# Designing a minibinder against an mRNA interferase

The target is the mRNA interferase of a Deltaproteobacteria bacterium: MVIRRGQIWWVDFADRGGSEPGYRHPALVLQRDEVNASRIATVVVCVLTSNRALARAPGNTLLPRRATRLARDCVANASQLATVNKDDLDQLIATLPRDLLAKVSRGVGWFLQLES

The starting minibinder is: HLSAREKLKAEYRAELEERQEKQIKEAGFESENQKRQAAQTKKNFLNNFSQLNLKTEEEMEKAVELLLRNFQAYLEAIKENPDGDDWGEEAKQ

Here is the predicted structure of the unmutated complex.
């Protein structure tokens, strides 16, 4: 399996407090590809929330469903970065368009004070 | 054995958490999904504070205040959605 920055995956979070077996949550890969291609066992992702109201919170980006191929619009939650095992990435959904990935990246960078 | 800067940062982290808990209590969430999302958001903000490269007490103070304002915006968004962060049938496989 080839993991690349900008990909959206269904991620299995069941072992990390998920309430039901087989429950999956969509997340966007933000880890750079040089690290994704290495032997490191983990990948950093940005969780996508179905709570659309969070688009108004600073640093967050609304993602239209046509760009993610998910059934509903969602929000890239800049406050919710997660480090997961590569094996927890269950199913590739889509690759986010470059302009939206850049917007998410700027929002996350601002949230974490990486731009200053 | 923590440096003086690390000890000071830990004190500001504790202040952030205490004030976040007060904000959650004042928000008065009734839905279990909202409570879960608020708790996860609180944890996310604490982790983000821990990862910031804060060199001075002034930077730590400013970071706490900024994070508390941003956290309040999250709680307001969570309050608008009683279902929280549910992905429904798409999440099941």
């Amino acid at each position: 399996m080839v993991i690349r920055r900008g990909q959206i995956w269904w991620v299995d979070f069941a072992d990390r407090g998920g309430s039901e077996p087989g429950y999956r949550h969509p997340a966007l890969v933000l880890q750079r590809d040089e690290v994704n291609a290495s032997r490191i066992a983990t990948v950093v992702v940005c969780v996508l929330t179905s709570n659309r109201a969070l688009a108004r919170a600073p640093g967050n980006t609304l993602l239209p469903r046509r760009a993610t191929r998910l059934a509903r619009d969602c929000v890239a939650n800049a406050s919710q970065l997660a480090t997961v095992n590569k094996d927890d990435l269950d199913q590739l959904i889509a690759t986010l368009p470059r302009d939206l990935l850049a917007k998410v990246s700027r929002g996350v960078g601002w949230f974490l004070q990486l731009e200053s | 054995h923590l440096s003086a800067r690390e000890k000071l940062k830990a004190e500001y982290r504790a202040e952030l958490e205490e004030r976040q808990e007060k904000q959650i209590k004042e928000a008065g969430f009734e839905s279990e999904n909202q409570k879960r999302q608020a708790a996860q958001t609180k944890k996310n903000f604490l982790n983000n504070f821990s990862q910031l490269n804060l060199k001075t007490e002034e930077e730590m103070e400013k970071a706490v205040e900024l994070l508390l304002r941003n956290f309040q915006a999250y709680l307001e968004a969570i309050k608008e959605n009683p279902d929280g962060d549910d992905w429904g049938e798409e999440a099941k496989q």

Every structure and outcome here comes from computation, and none has been confirmed by experiment.

1. The starting design is the first incumbent, the design each round is compared with. What happens when its second helix takes Q37A and N48S? Predicted binding is much weaker. In the incumbent, Gln37 hydrogen-bonds to the target's Asn51, while Asn48 bonds to the backbone of target Ser79 and rests against Phe111. Alanine cannot make a side-chain hydrogen bond, and serine has less reach than asparagine. The variant cannot be placed reliably on the target, so its contacts are unknown.

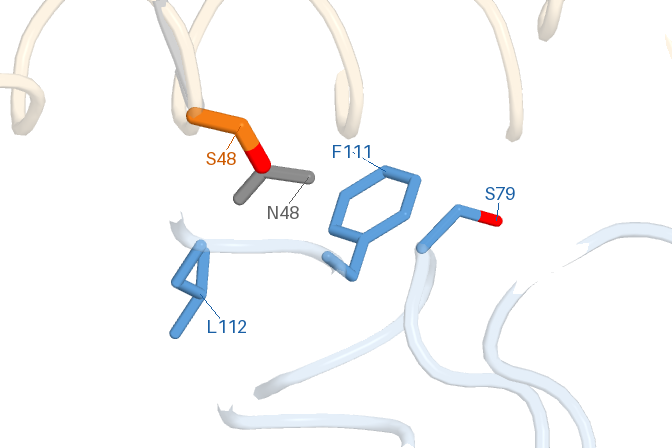
N48S beside target Ser79, Phe111 and Leu112, with the old side chain gray, the new one orange and target residues blue. In every panel, a dashed line is a polar contact in that particular model; the discussion ignores those that don't recur across predictions.

2. How does Q37L fare together with E90Q, in the binder's tail loop? The pair is predicted to destabilize the complex greatly. Leu37 gives up the bond to target Asn51 and only grazes Gln80. Gln90 stays against the target's Trp10 and Ala71 but, being neutral, loses the salt bridge to Arg72. The binder's Tyr74 and Trp87 also shed contacts, so the cost may be spread across the interface.

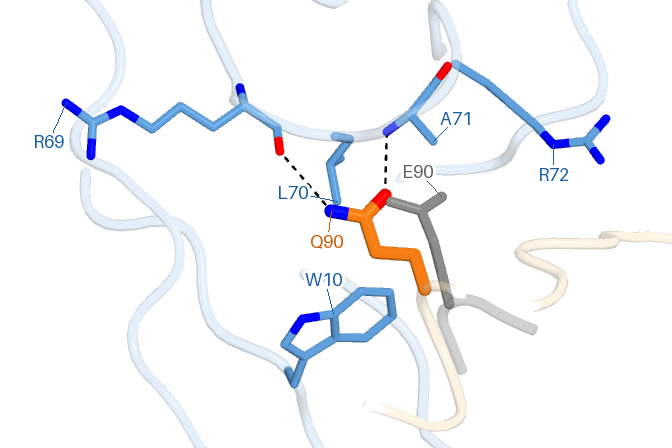
E90Q with target Trp10, Arg69, Leu70, Ala71 and Arg72.

3. What about N48H with E80R, in the third helix? This is a far poorer predicted binder. His48 trades the bond to target Ser79 for one to the backbone of Phe111, and reaches Leu112. Glu80 had formed a salt bridge with the target's Arg56, whereas Arg80 merely brushes Ala53. Putting a positive charge near an arginine is a plausible cause, though the two mutations are not separated.

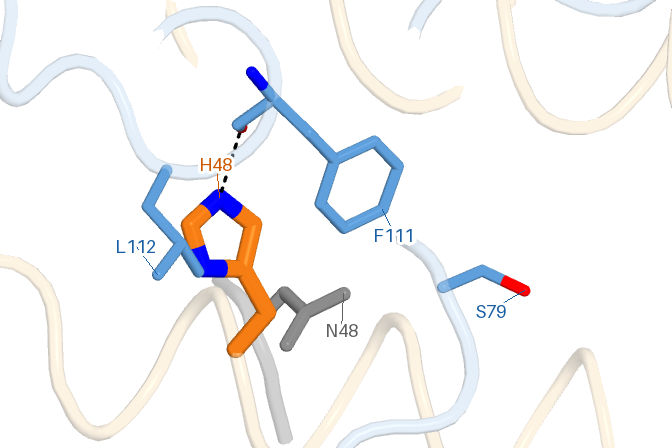
N48H with target Ser79, Phe111 and Leu112.

4. What do W87F and A91Y do in the tail? Predicted affinity decreases sharply. Trp87 nestles among the target's His25, Pro26, Leu48, Thr49, Ser50, Leu70, Arg72 and Cys74, and hydrogen-bonds to the backbone of Leu48. Phenylalanine keeps most of these neighbors, but it is smaller and lacks the indole NH, and that bond disappears. Tyr91 lies along target Gly22, Tyr23 and Arg24 without alanine's backbone bond to Arg24. Either loss could loosen the tail.

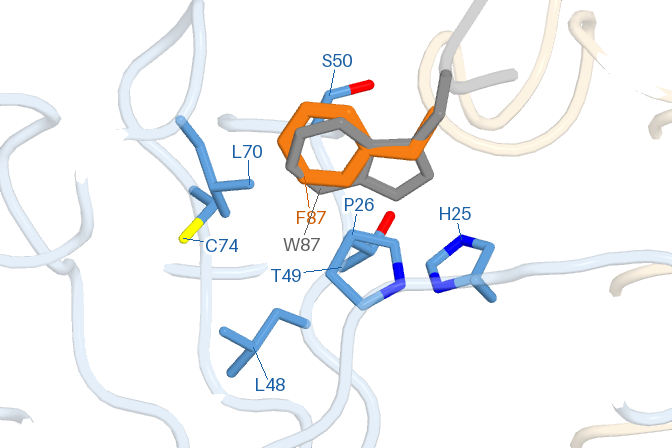
W87F with target His25, Pro26, Leu48, Thr49, Ser50, Leu70 and Cys74.

5. Suppose F45V in the second helix is paired with D85A in the tail? The change is expected to reduce affinity severely. Phe45 had covered the target's Ser79 and Phe111, and Asp85 had hydrogen-bonded to His25, Thr49 and the backbone of Ser50. No dependable arrangement emerges for the variant. Valine offers less nonpolar surface and alanine has no carboxylate, so two separate footholds may be weakened at once.

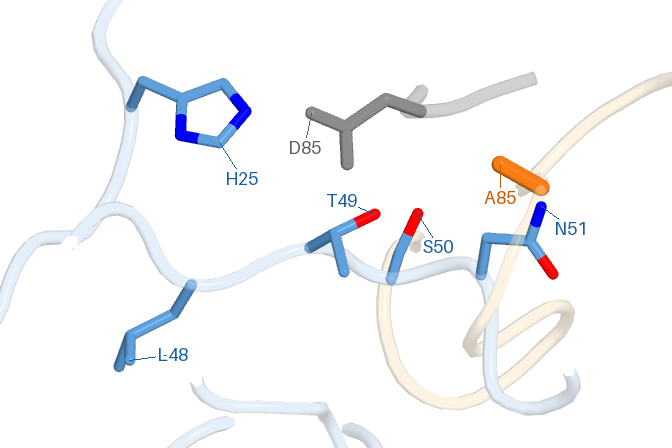
D85A, overlaid on the earlier design's pose, with target His25, Leu48, Thr49, Ser50 and Asn51.

6. Where do Q37N and the third-helix mutation Y74I lead? They give much weaker predicted binding. Tyr74 does two jobs, lying against the target's Leu54, Ala57 and Ser79 while hydrogen-bonding to Asn60, Asn77 and the Ser79 backbone. Isoleucine can supply only nonpolar contact, and the shortened amide at binder position 37 may fall short of target Asn51. These are inferences from chemistry, since the variant's placement is uncertain.

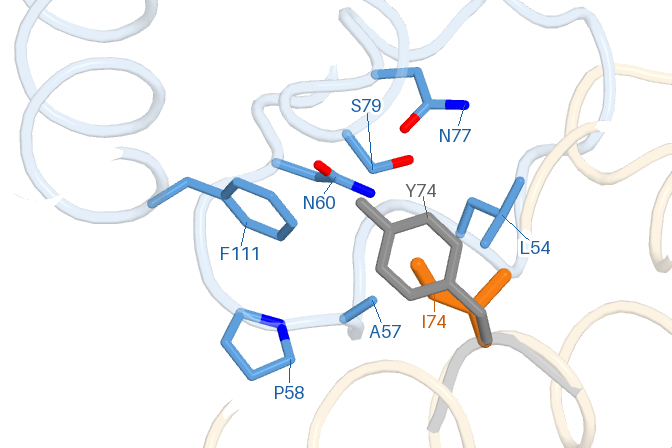
Y74I, overlaid on the earlier design's pose, with target Leu54, Ala57, Pro58, Asn60, Asn77, Ser79 and Phe111.

7. What comes of enlarging two alanines, with A73K in the third helix and A91L in the tail? Predicted affinity decreases steeply. Lys73 settles against the target's Pro58, which alanine only skimmed. Leu91 touches target Trp10 and Arg24 but loses the backbone bond to Arg24. Meanwhile the binder's Phe45 leaves target Ser79, and its Tyr74 stops bonding to Asn77. The added bulk may be disturbing contacts that matter more.

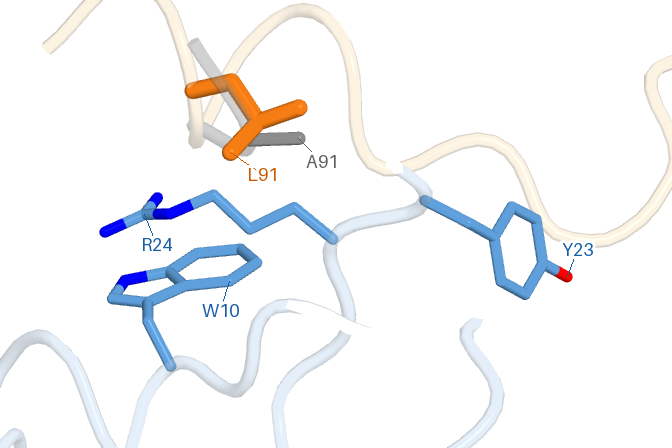
A91L with target Trp10, Tyr23 and Arg24.

8. And if two asparagines are replaced, by N48A in the second helix and N70I in the third? The result is a better predicted binder. Ala48 forgoes the bond to target Ser79 but still touches Phe111. Asn70 had met only the target's Pro58, whereas Ile70 spans Pro58, Trp110 and Phe111, and the binder's Leu67 now joins in against Phe111. Nonpolar side chains probably suit this aromatic patch better than amides, although neither mutation can be credited alone. Both are carried forward in the new incumbent.

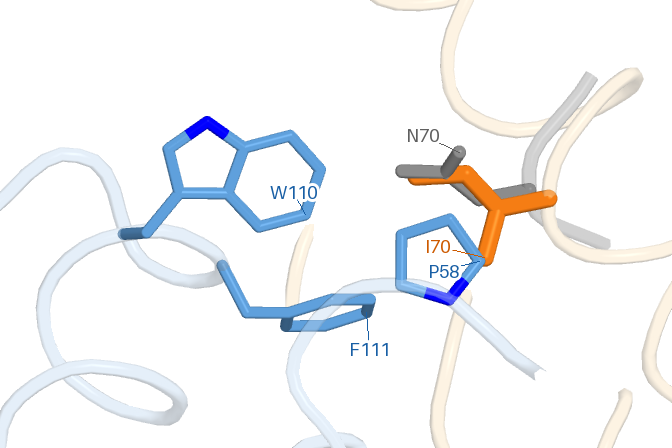
N70I with target Pro58, Trp110 and Phe111.

9. What is the effect of K43E in the second helix with E90F in the tail? The variant is predicted to destabilize the complex. Binder position 43 has no lasting contact with the target as either residue. Glu90 had hydrogen-bonded to the backbone of target Ala71 and touched Trp10 and Leu70; Phe90 loses these and leans on Ala71 and Arg72. A polar side chain may fit here better, though the charge reversal at 43 could act indirectly.

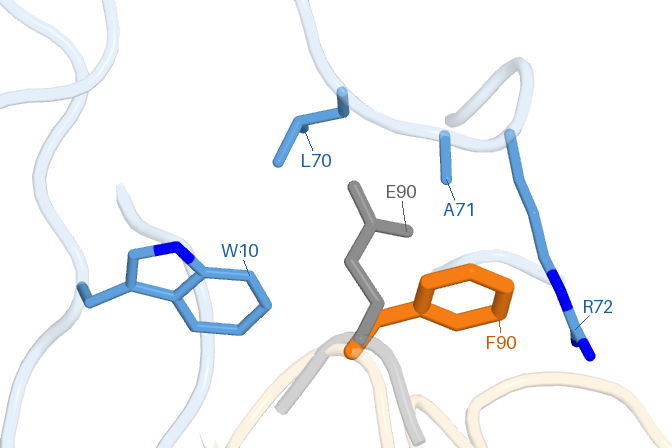
E90F with target Trp10, Leu70, Ala71 and Arg72.

10. How does Q37L behave alongside Y74Q? Predicted binding is far weaker. Gln37, which in this incumbent bonds to the target's Thr49 and Asn51, becomes a leucine with no stable partner. Gln74 retains hydrogen bonds to target Asn77 and Ser79, but loses the one to Asn60 and the close fit against Ser79. A flexible amide seems only a partial substitute for tyrosine, though Leu37 may share the blame.

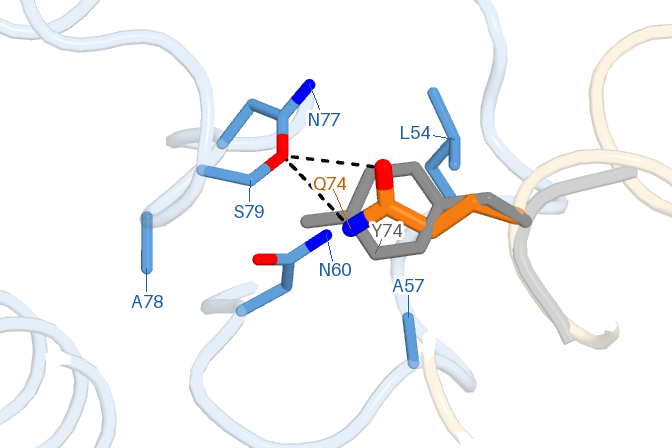
Y74Q with target Leu54, Ala57, Asn60, Asn77, Ala78 and Ser79.

11. What if one aromatic ring replaces another, in F45Y and Y74H? This makes a much poorer predicted binder. Tyr45 adds a hydroxyl to the ring that faced the target's Ser79 and Phe111. His74 is shorter than tyrosine and may be unable to reach Asn60 and Asn77 on the target. The modelled complex is too uncertain to show which difference matters.

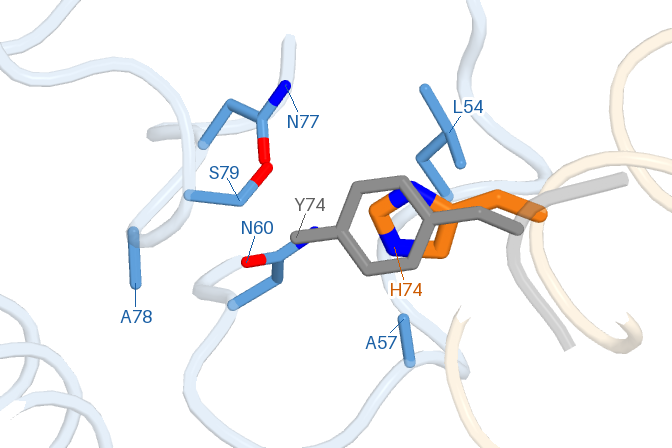
Y74H with target Leu54, Ala57, Asn60, Asn77, Ala78 and Ser79.

12. How does the design respond to the charged pair I70E and A91K? They are expected to reduce affinity greatly. Glu70 keeps the target's Pro58 but lets go of Trp110 and Phe111, and the binder's Leu67 leaves Phe111 too. A carboxylate is costly to bury, which may explain the retreat. Lys91 hardly meets target Arg24, a like charge, whereas Ala91 bonded to it through the backbone and touched Trp10.

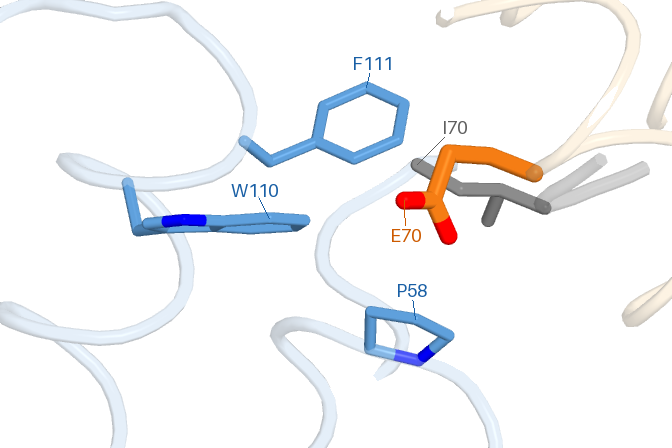
I70E with target Pro58, Trp110 and Phe111.

13. What follows from Q37T and A48M, both in the second helix? Predicted affinity decreases by a wide margin. Threonine may be too short for glutamine's bonds to target Thr49 and Asn51, and methionine may crowd Phe111, where alanine fitted. With no trustworthy picture of this complex, both ideas remain conjecture. Small size alone is no guarantee at binder position 48, given serine's round earlier.

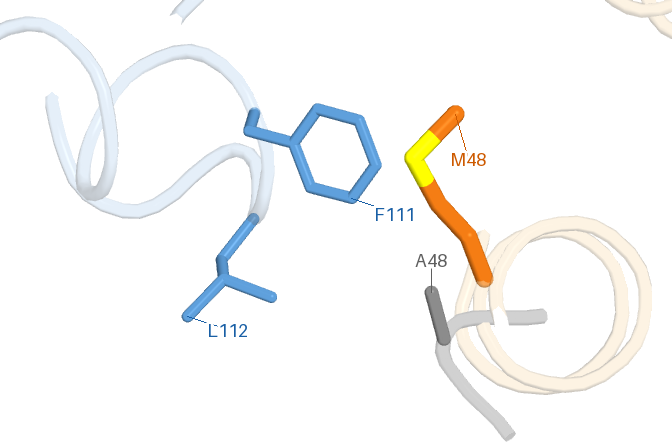
A48M with target Phe111 and Leu112.

14. What happens with I70V and G84E, the latter in the tail? The pair is predicted to destabilize the complex markedly. Valine is just one carbon smaller than isoleucine, yet it touches only the target's Pro58 and misses Trp110 and Phe111. This suggests that reach matters here as well as nonpolar character. Glu84 only skims target Ser50, and replacing glycine may restrict the loop, where the binder's Trp87, Glu90 and Ala91 all lose contacts.

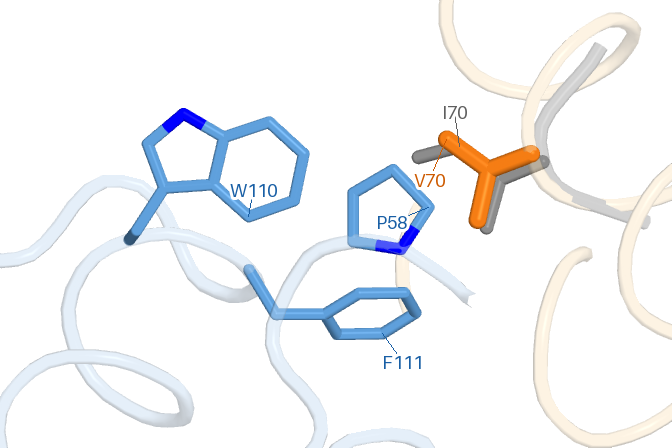
I70V with target Pro58, Trp110 and Phe111.

15. How do Y74M and G84L turn out? Predicted binding is much weaker. Methionine cannot reproduce tyrosine's hydrogen bonds to the target's Asn60, Asn77 and Ser79. Leucine adds bulk where Gly84 passed lightly by target Ser50 and Asn51. Either could matter, but the variant finds no convincing position on the target, so contacts cannot settle the question.

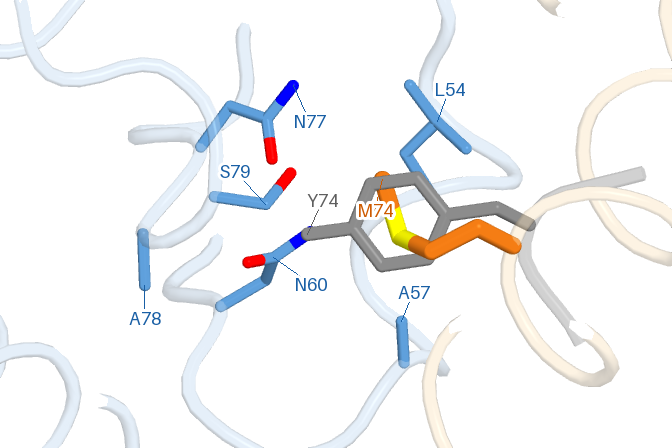
Y74M with target Leu54, Ala57, Asn60, Asn77, Ala78 and Ser79.

16. What of L66R in the third helix with N81D just beyond it? Together they are expected to enhance affinity. Leu66 had no consistent contact, but Arg66 lies against the target's Trp110 and hydrogen-bonds to the backbone of Trp110 and Phe111. Arginine's long chain and hydrogen-bond donors plausibly suit an aromatic ring with backbone carbonyls nearby. Asp81 touches target Asn51 as asparagine did, and the binder's Leu52 gains Gln113. The contacts point toward Arg66, though it is never tested alone. Both mutations are kept.

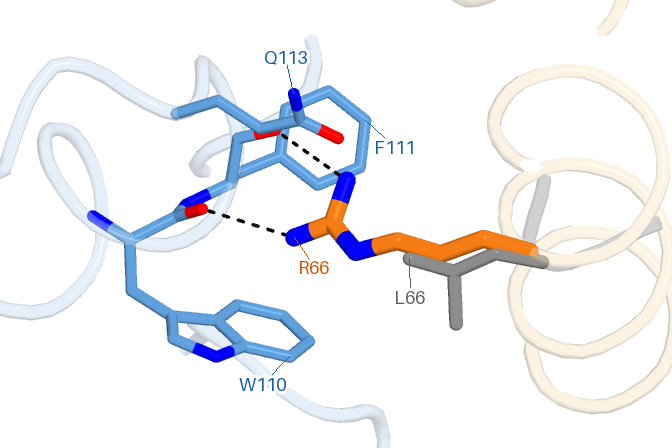
L66R with target Trp110, Phe111 and Gln113.

The best design overall carries N48A, L66R, N70I and N81D. It is a far better predicted binder than the start, and its interface is modelled with confidence: HLSAREKLKAEYRAELEERQEKQIKEAGFESENQKRQAAQTKKNFLNAFSQLNLKTEEEMEKAVERLLRIFQAYLEAIKEDPDGDDWGEEAKQ

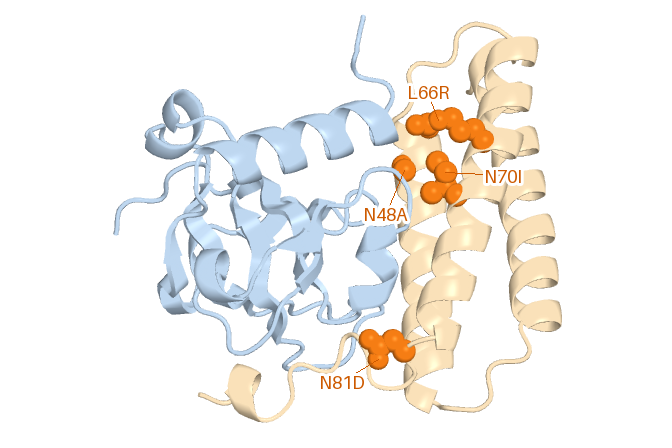
The whole final complex, with the target pale blue, the binder pale orange and side chains that differ from the start as orange spheres.

What, then, does this target want? Since mutations always come in pairs, preferences at single positions are inferences. Around the target's Pro58, Trp110 and Phe111, the predictions favor a nonpolar cluster of binder Phe45, Ala48, Leu67 and Ile70, with Arg66 bonding to the target backbone alongside. At binder position 74 they favor tyrosine, which combines ring contact with hydrogen bonds to target Asn60 and Asn77. They also favor a long amide, Gln37, for the target's Asn51, and an acid, Glu80, opposite its Arg56.

In the binder's tail, the predictions favor a flexible Gly84, Asp85 bonding to target His25 and Thr49, Trp87 filling its pocket, Glu90 bonding to the target's Ala71 backbone, and a small Ala91. They argue against shortening or charging Ile70, adding bulk at 84 or 91, reversing the charge at 80, and replacing Gln37, Tyr74 or Trp87 even with close chemical relatives.